Design review: a minibinder for dTDP-4-dehydrorhamnose reductase

Target sequence: MGPRKVIWIAGATGRIGQAVERLLDHGDYVIITTDTELDVTDHEAVLQYVSINRPNIVINCAAMADEAACEAHPVEAYRVNAMGARNLAAAAWSVGASIVQLSTDDVFSGTERGSYNEFDTVLPRDNAYAKSKIAGENFVRELNPKHVIVRSNWVYGAEPGYWLANLLMAARTGTPFPVAENQLSSPTSVTTLAACIVALIESEEYGLFHAADEGVTSRLDFAREVLRLAGLSDGCLRPVNDPAEARTVNLVNLMLTMTGIYTMPTWQDDLRDYLAAHDLLA

Starting binder: MTKDELKKAVKKNLKEIDFSGKTKEEVAEAVKFMFFLYKSFGRTGDLTDEEIDEVKEEVLKEYREQ

The two are predicted to dock like this:
């Protein structure tokens, strides 16, 4: 029984960071966490943290993820999402550590053909969030040969203040809830994404992985299914069909399929299991 | 996390909801559901169940008195 591997989770108080931490077996791993107390844009602070703690695996969940905030403050979006990723990837490699980098389906615009595997050319949405995340991917790929870049489709969880919790509150209070009918993807629970990340870590396979649930649905149809499963009326839903916002992004998990590391569920099964696990299923 | 921090966070999320036309009982159930979500997702820090219930009671009282 050798010494446990050390995993550092940056951005650990976010939804994905917390979900990953919950799934990791503390008997197998020493888990160290940071959030805003360690500024990922501070190269020297990151390097010092890594040199002292010497993690075997770094999981980067630190991001500026609010698209509107990124658009209002694009330089800060690049500092966090690109330079932060650069700093973590380089520091991890300085001690021989691998890095898991969370990325996004926004690397594809979704305005033409709607299905994309890991070998398709990136053509991002024209916004600061997507561009800063692509820059982060590029730094991680260039600077750490033991990288695992994970792109997910639309990730959900019922944490307070997030979309799913807001939907459930809107249904219970009869508050109008605008929801797009022309934005299609494969909604993926934060729990399933975390399980995939843990499986990738344990596989010691490296590279770029799409990790999206199987099947495609609209935001509107997903909201309807949530409310049906929760035993709530969908009378609060207000369909929105803005042609300028139309898109379809179906991430094809070709790398997971070829490697066999993890099989993503259908989005319907994932949703039912997620609601049941959180006492939200009717 | 402190009781004041939890109260502030919950009230911030509740401000996004239009309770116009709702009965006091309907508002109370919405408040209780918000606290259920906070507990279910571990967003209450080291607060005990008693401390969380005290915050919930304070918030419920404030909405009853509106």
């Amino acid at each position: 029984m050798g010494p446990r591997k050390v995993i550092w989770i940056a951005g650990a108080t976010g939804r994905i960071g917390q979900a990953v931490e919950r799934l990791l077996d503390h008997g197998d791993y020493v888990i160290i966490t940071t959030d805003t107390e360690l500024d990922v844009t501070d190269h020297e602070a990151v390097l010092q943290y890594v040199s002292i703690n010497r993690p075997n695996i770094v999981i980067n969940c630190a991001a500026m993820a609010d698209e509107a905030a990124c658009e209002a403050h694009p330089v800060e979006a690049y500092r966090v999402n690109a330079m932060g990723a650069r700093n973590l990837a380089a520091a991890a490699w300085s001690v021989g550590a691998s890095i898991v980098q969370l990325s996004t389906d926004d690397v594809f615009s979704g305005t033409e053909r709607g299905s994309y595997n890991e070998f398709d050319t990136v053509l991002p949405r024209d916004n600061a969030y997507a561009k800063s995340k692509i820059a982060g991917e590029n730094f991680v790929r260039e600077l750490n040969p033991k990288h695992v870049i994970v792109r997910s489709n639309w990730v959900y969880g019922a944490e307070p203040g997030y979309w799913l919790a807001n939907l459930l509150m809107a249904a219970r209070t009869g508050t109008p809830f605008p929801v797009a009918e022309n934005q299609l993807s494969s909604p993926t629970s934060v729990t399933t994404l975390a399980a995939c990340i843990v499986a990738l870590i344990e596989s010691e396979e490296y590279g770029l992985f799409h990790a999206a649930d199987e099947g495609v649905t609209s935001r509107l149809d997903f909201a309807r299914e949530v409310l049906r499963l929760a035993g709530l009326s969908d009378g609060c839903l207000r369909p929105v069909n803005d042609p300028a916002e139309a898109r379809t992004v179906n991430l094809v998990n070709l790398m997971l399929t070829m490697t066999g590391i993890y099989t993503m569920p259908t989005w319907q099964d994932d949703l039912r299991d997620y609601l049941a696990a959180h006492d939200l299923l009717a | 996390m402190t009781k004041d921090e939890l109260k502030k966070a919950v009230k911030k999320n509740l401000k996004e909801i239009d309770f116009s036309g709702k009965t006091k009982e309907e508002v109370a159930e919405a408040v209780k559901f918000m606290f259920f979500l906070y507990k279910s997702f571990g967003r209450t820090g080291d607060l005990t169940d008693e401390e969380i219930d005290e915050v919930k009671e304070e918030v419920l009282k404030e909405y009853r008195e509106q």

All structures and binding effects here were computed, and would need experiments to confirm them.

Candidate 1 carried F19I and L37M. In the starting binder, the initial reference, loop residue Phe19 grazed target Thr173, and Leu37 in helix 2 packed against target Pro160 and Ala165. The mutant was predicted to bind far more loosely. Ile19 made no stable contact, while Met37 added target Ala158 and Leu280. The contacts did not explain the drop.

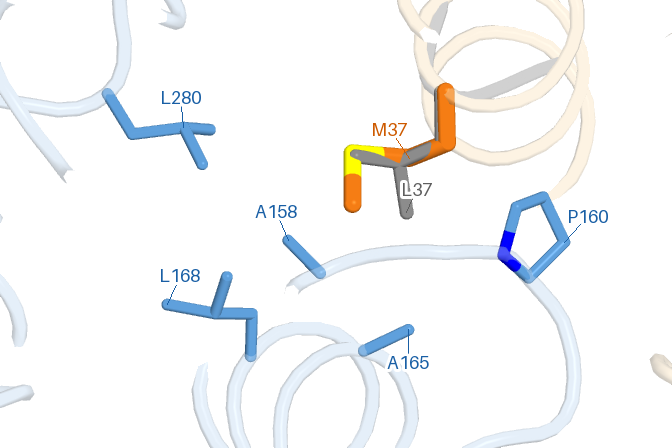
L37M near target Pro160 and Ala165, with the old side chain gray, the new one orange and target residues blue. The close-ups each come from a single predicted structure, whose polar contacts are dashed; the text follows the consensus of the predictions, so the two can differ.

Candidate 2 made F33Y and M34L in helix 2. Phe33 lay against target Leu168, Met169, Arg172 and Leu280, and Met34 against Met169. Relative to the reference, the pair made a far poorer predicted binder. Leu34 still met Met169, but Tyr33 lost both target leucines, suggesting that its hydroxyl suited this nonpolar patch badly.

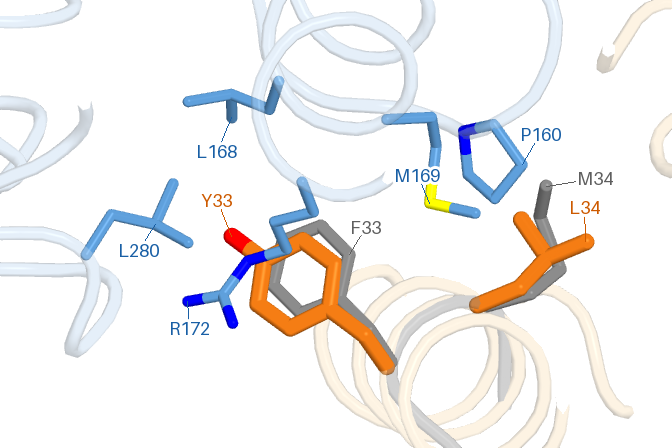
F33Y and M34L with target Leu168, Met169, Arg172 and Leu280.

Candidate 3 combined K22A and F41L. Loop residue Lys22 hydrogen-bonded to the backbone of target Thr173, and Phe41 in helix 2 covered target Ala158, Glu159, Pro160, Tyr274 and His278. The variant was expected to bind about as strongly, and the reference stood. Ala22 only brushed Thr173, and Leu41 kept just Ala158 and Glu159. New contacts elsewhere, including binder Asn13 against target Pro160, may have compensated.

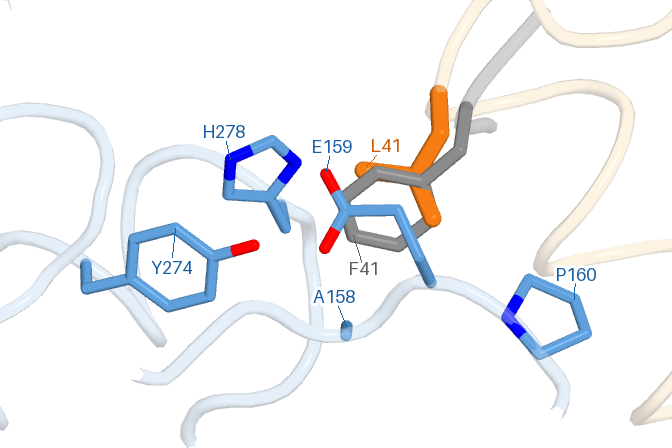
F41L with target Ala158, Glu159, Pro160, Tyr274 and His278.

Candidate 4 paired F41Y, at the same ring, with R43H in the following loop, where Arg43 hydrogen-bonded to target Gln18 and rested on Glu159 and Pro160. Modelled binding was looser. His43 kept only Gln18, and Tyr41 exchanged target Pro160 and Tyr274 for Leu280. Having both positions withdraw from Pro160 may have been the cost.

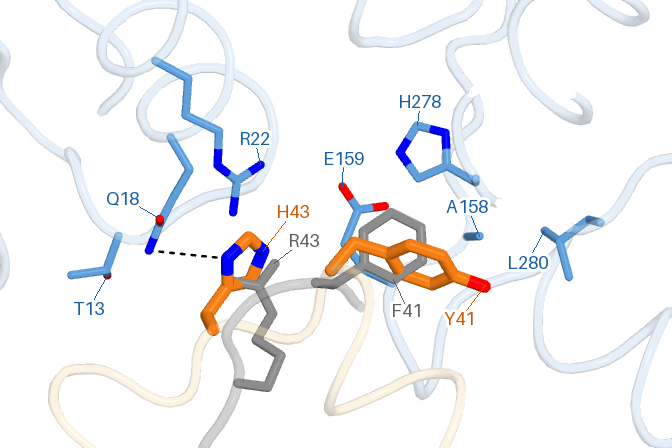
F41Y and R43H near target Gln18, Glu159, His278 and Leu280.

Candidate 5 introduced Y38F and S40R in helix 2. Tyr38 leaned on target Pro160, whereas Ser40 had no lasting partner. These mutations made a better predicted binder, which became the reference. Phe38 stayed on Pro160, Arg40 hydrogen-bonded to target His278 and the Ala277 backbone, and binder Asn13 bonded to the target Gly161 backbone. Arginine's reach or a less polar ring against proline could have helped, but neither was tested alone.

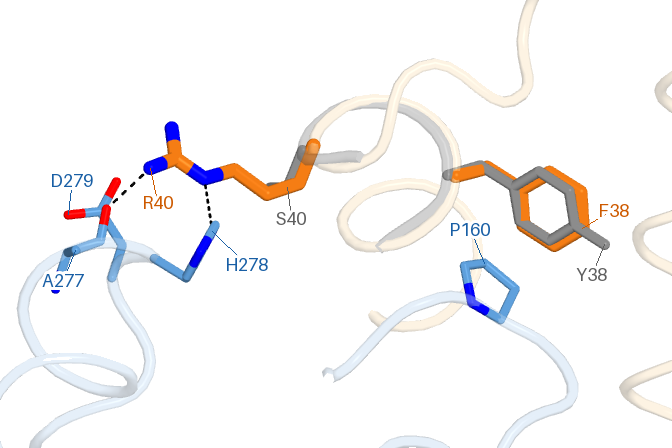
S40R and Y38F with target Pro160, Ala277, His278 and Asp279.

Candidate 6 made K22H and R40T, replacing the lysine bonded to target Thr173 and the arginine bonded to target Ala277 and His278. The variant was predicted to bind about as strongly, so the reference was kept. His22 preserved the backbone bond, while Thr40 merely packed on His278. The arginine's hydrogen bonds therefore appeared dispensable in this combination.

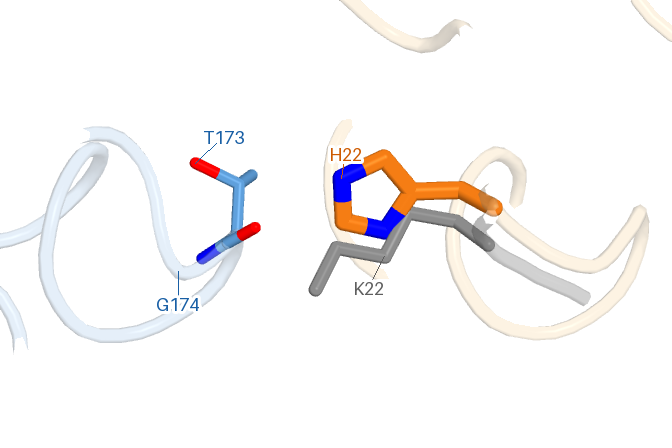
K22H beside target Thr173 and Gly174.

Candidate 7 carried A30E and F36M in helix 2. Ala30 skimmed target Met169 and Thr173, and Phe36 sat against target Leu280. The binder's predicted hold on the target loosened. Glu30 formed a salt bridge with target Arg172, but Met36 hardly reached Leu280 and binder Arg40 lost its bond to target His278. An exposed ion pair, competing with water, perhaps could not repay the lost aromatic packing.

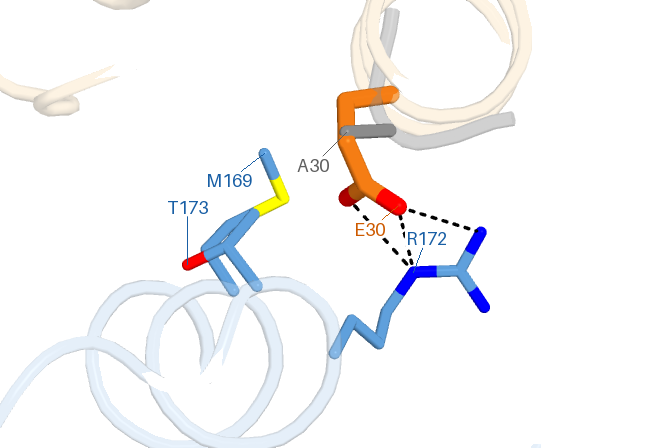
A30E with target Met169, Arg172 and Thr173.

Candidate 8 combined F19R, F36N, L37E and R40K. The original residues met target Thr173 (lightly), Leu280, Pro160 with Ala165, and Ala277 with His278, respectively. Against the reference, this was a far poorer predicted binder. No reliable bound arrangement emerged. Turning three hydrophobic side chains polar or charged plausibly removed the surface that the binder buried against the target.

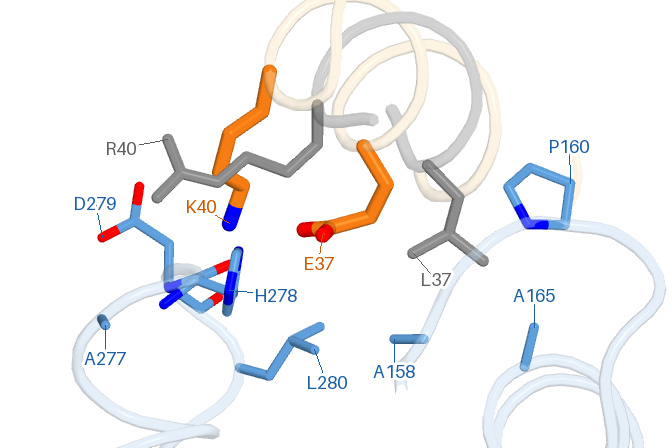
L37E and R40K overlaid on the earlier design's pose, near target Pro160, Ala165 and His278.

Candidate 9 made M34W and L37D, where Met34 touched target Met169 and Leu37 covered target Pro160 and Ala165. The variant was expected to bind much less strongly, and could not be placed with confidence. Aspartate would be costly to bury on that nonpolar surface, and tryptophan may have been too bulky.

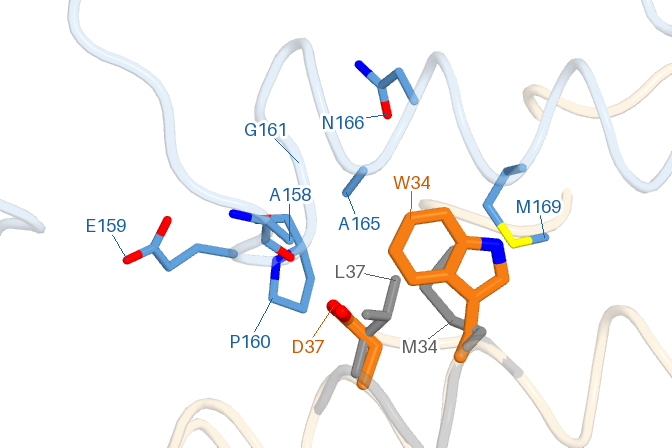
L37D and M34W overlaid on the earlier design's pose, near target Pro160, Ala165 and Met169.

Candidate 10 brought together L14V, F19Y, M34I and F41Y. Leu14 in helix 1 and Phe19 lightly touched target Met169 and Thr173 respectively, Met34 packed on Met169, and Phe41 spanned the site between target Pro160 and His278. Computed binding was far looser, with no trustworthy pose. Valine and isoleucine, which branch near the backbone, may have strained the helices, although no single mutation could be blamed.

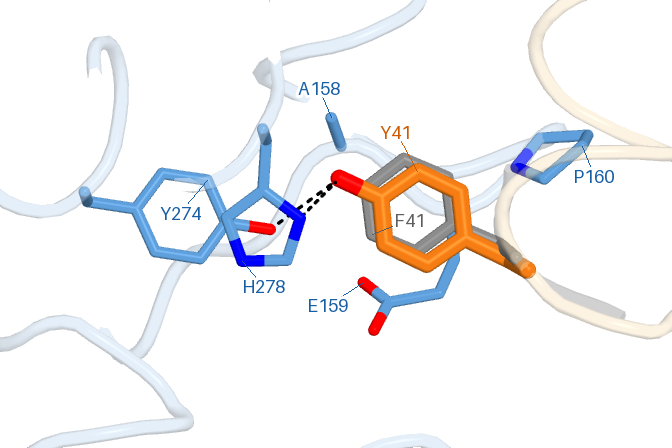
F41Y among target Ala158, Glu159, Pro160, Tyr274 and His278.

Candidate 11 used F36Y and L37F, altering the binder's contacts with target Leu280 and with target Pro160 and Ala165. Relative to the reference, it was predicted to be a much poorer binder. Tyr36 traded Leu280 for a hydrogen bond to the target His278 backbone. Phe37 shifted toward target Leu168 and Met169, and it left Pro160, as did binder Phe41 and Arg43. The larger ring may have pried the binder off that proline.

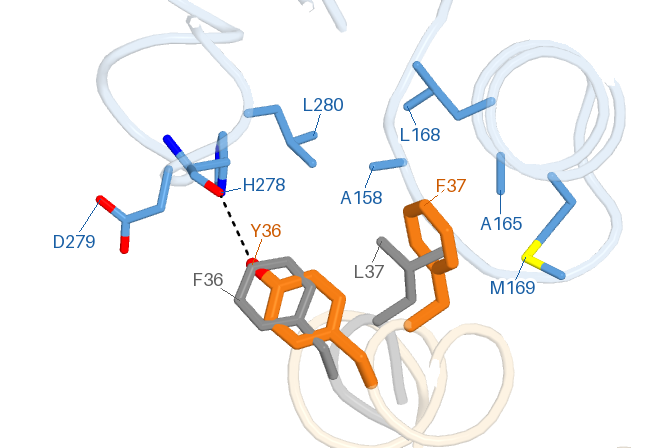
L37F and F36Y with target Ala165, Leu168, Met169, His278 and Leu280.

Candidate 12 carried K22Q, F33I, R40Q and F41W. Lys22 and Arg40 bonded to target Thr173 and His278 respectively, while Phe33 and Phe41 occupied the patches around target Leu168 and Pro160. The variant was predicted to bind far less strongly, and its position was uncertain. Since other substitutions at 22 and 40 had been tolerated, shrinking one ring and enlarging the other seemed the likelier cause.

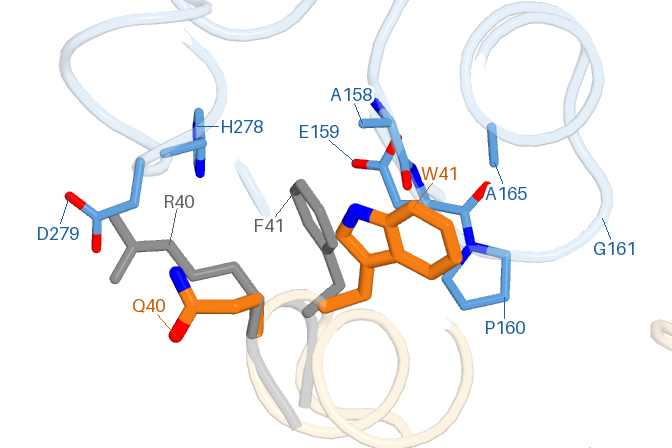
F41W and R40Q overlaid on the earlier design's pose, near target Glu159, Pro160 and His278.

Candidate 13 paired F33L with R40I. Phe33 stretched from target Met169 to Leu280, and Arg40 bonded to target Ala277 and His278. The mutant was modelled as binding far more loosely. Leu33 fell short of Leu280, Ile40 only packed on His278, and binder Arg43 left target Glu159 and Pro160. Because Thr40 had been tolerated without those bonds, losing the phenyl ring looked the more probable reason.

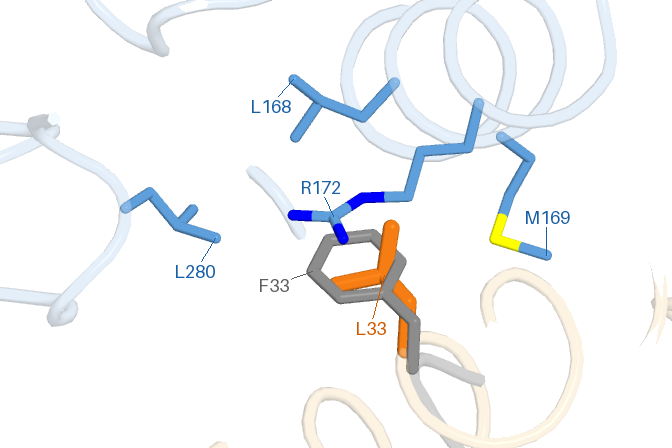
F33L with target Leu168, Met169, Arg172 and Leu280.

Candidate 14 made E26D and A30G in helix 2. Glu26 had no regular target contact, and Ala30 grazed target Met169 and Thr173. The pair gave a better predicted binder and became the reference. Both new residues touched the target only lightly, but binder Glu29 gained a salt bridge to target Arg172, and binder Lys22 moved its bond to the target Gly174 backbone. Smaller side chains may have let this end of the helix settle more favorably.

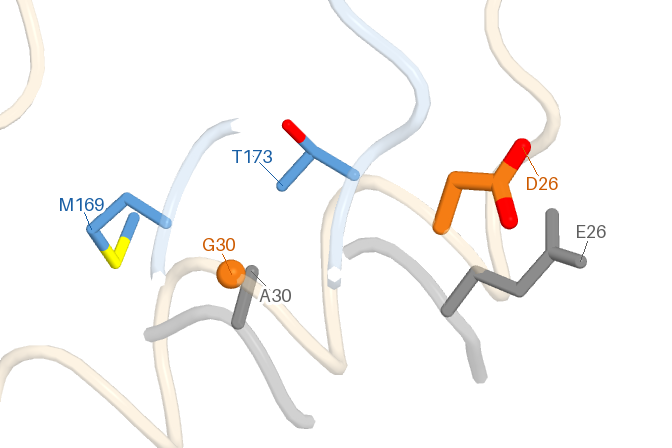
A30G and E26D beside target Met169 and Thr173.

Candidate 15 combined E16Q, K22Q, M34Q and V55A. Glu16 in helix 1 and Val55 in helix 3 lacked stable target contacts, Lys22 bonded to target Gly174, and Met34 packed on target Met169. The variant was expected to bind more strongly, and replaced the reference. Gln16 hydrogen-bonded to target Asn166, Gln22 bonded to the Thr173 backbone, Gln34 stayed on Met169, and Ala55 remained out of contact. Binder Arg43 gained a bond to target Gln18 as Asn13 lost its bond to target Gly161. Neutral amides may have suited these polar partners, though credit could not be divided.

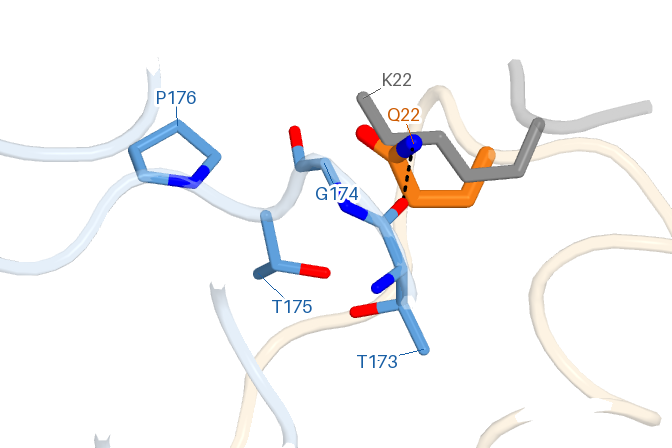
K22Q near target Thr173, Gly174, Thr175 and Pro176.

Candidate 15 was the best overall, carrying E16Q, K22Q, E26D, A30G, M34Q, Y38F, S40R and V55A. It had a confidently modelled interface and was predicted to bind far better than the start.

Final binder: MTKDELKKAVKKNLKQIDFSGQTKEDVAEGVKFQFFLFKRFGRTGDLTDEEIDEAKEEVLKEYREQ

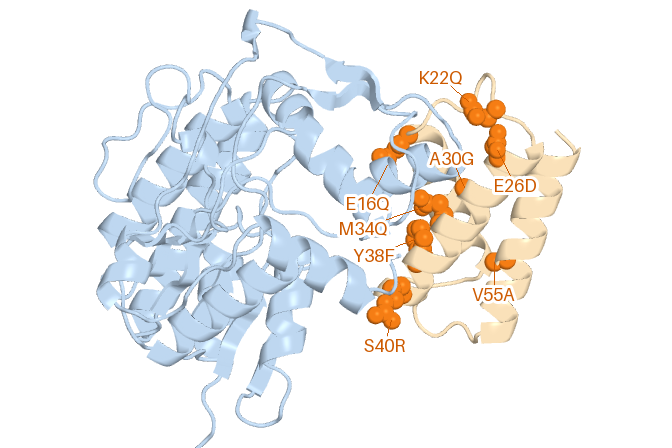
The whole final complex, with the target pale blue, the binder pale orange and side chains that differ from the start as orange spheres.

The predictions favored a hydrophobic face on binder helix 2: Phe33 on target Leu168, Met169, Arg172 and Leu280, Phe36 on Leu280, Leu37 on Pro160 and Ala165, and Phe38 and Phe41 by Pro160. Every candidate altering position 33, 36 or 37 fared worse, though always alongside other mutations. Position 41 tolerated leucine, whereas tyrosine and tryptophan appeared only in weaker predicted binders.

Around that face, the predictions favored keeping binder Phe19, small residues at 26 and 30, and polar side chains at the rim: Gln16 toward target Asn166, Gln22 toward Thr173, Arg40 toward Ala277, His278 and Asp279, and Arg43 toward Gln18. Positions 22 and 40 allowed some variety. The predictions argued against charge or extra bulk at 37, and against giving up nonpolar packing for an added hydrogen bond or salt bridge.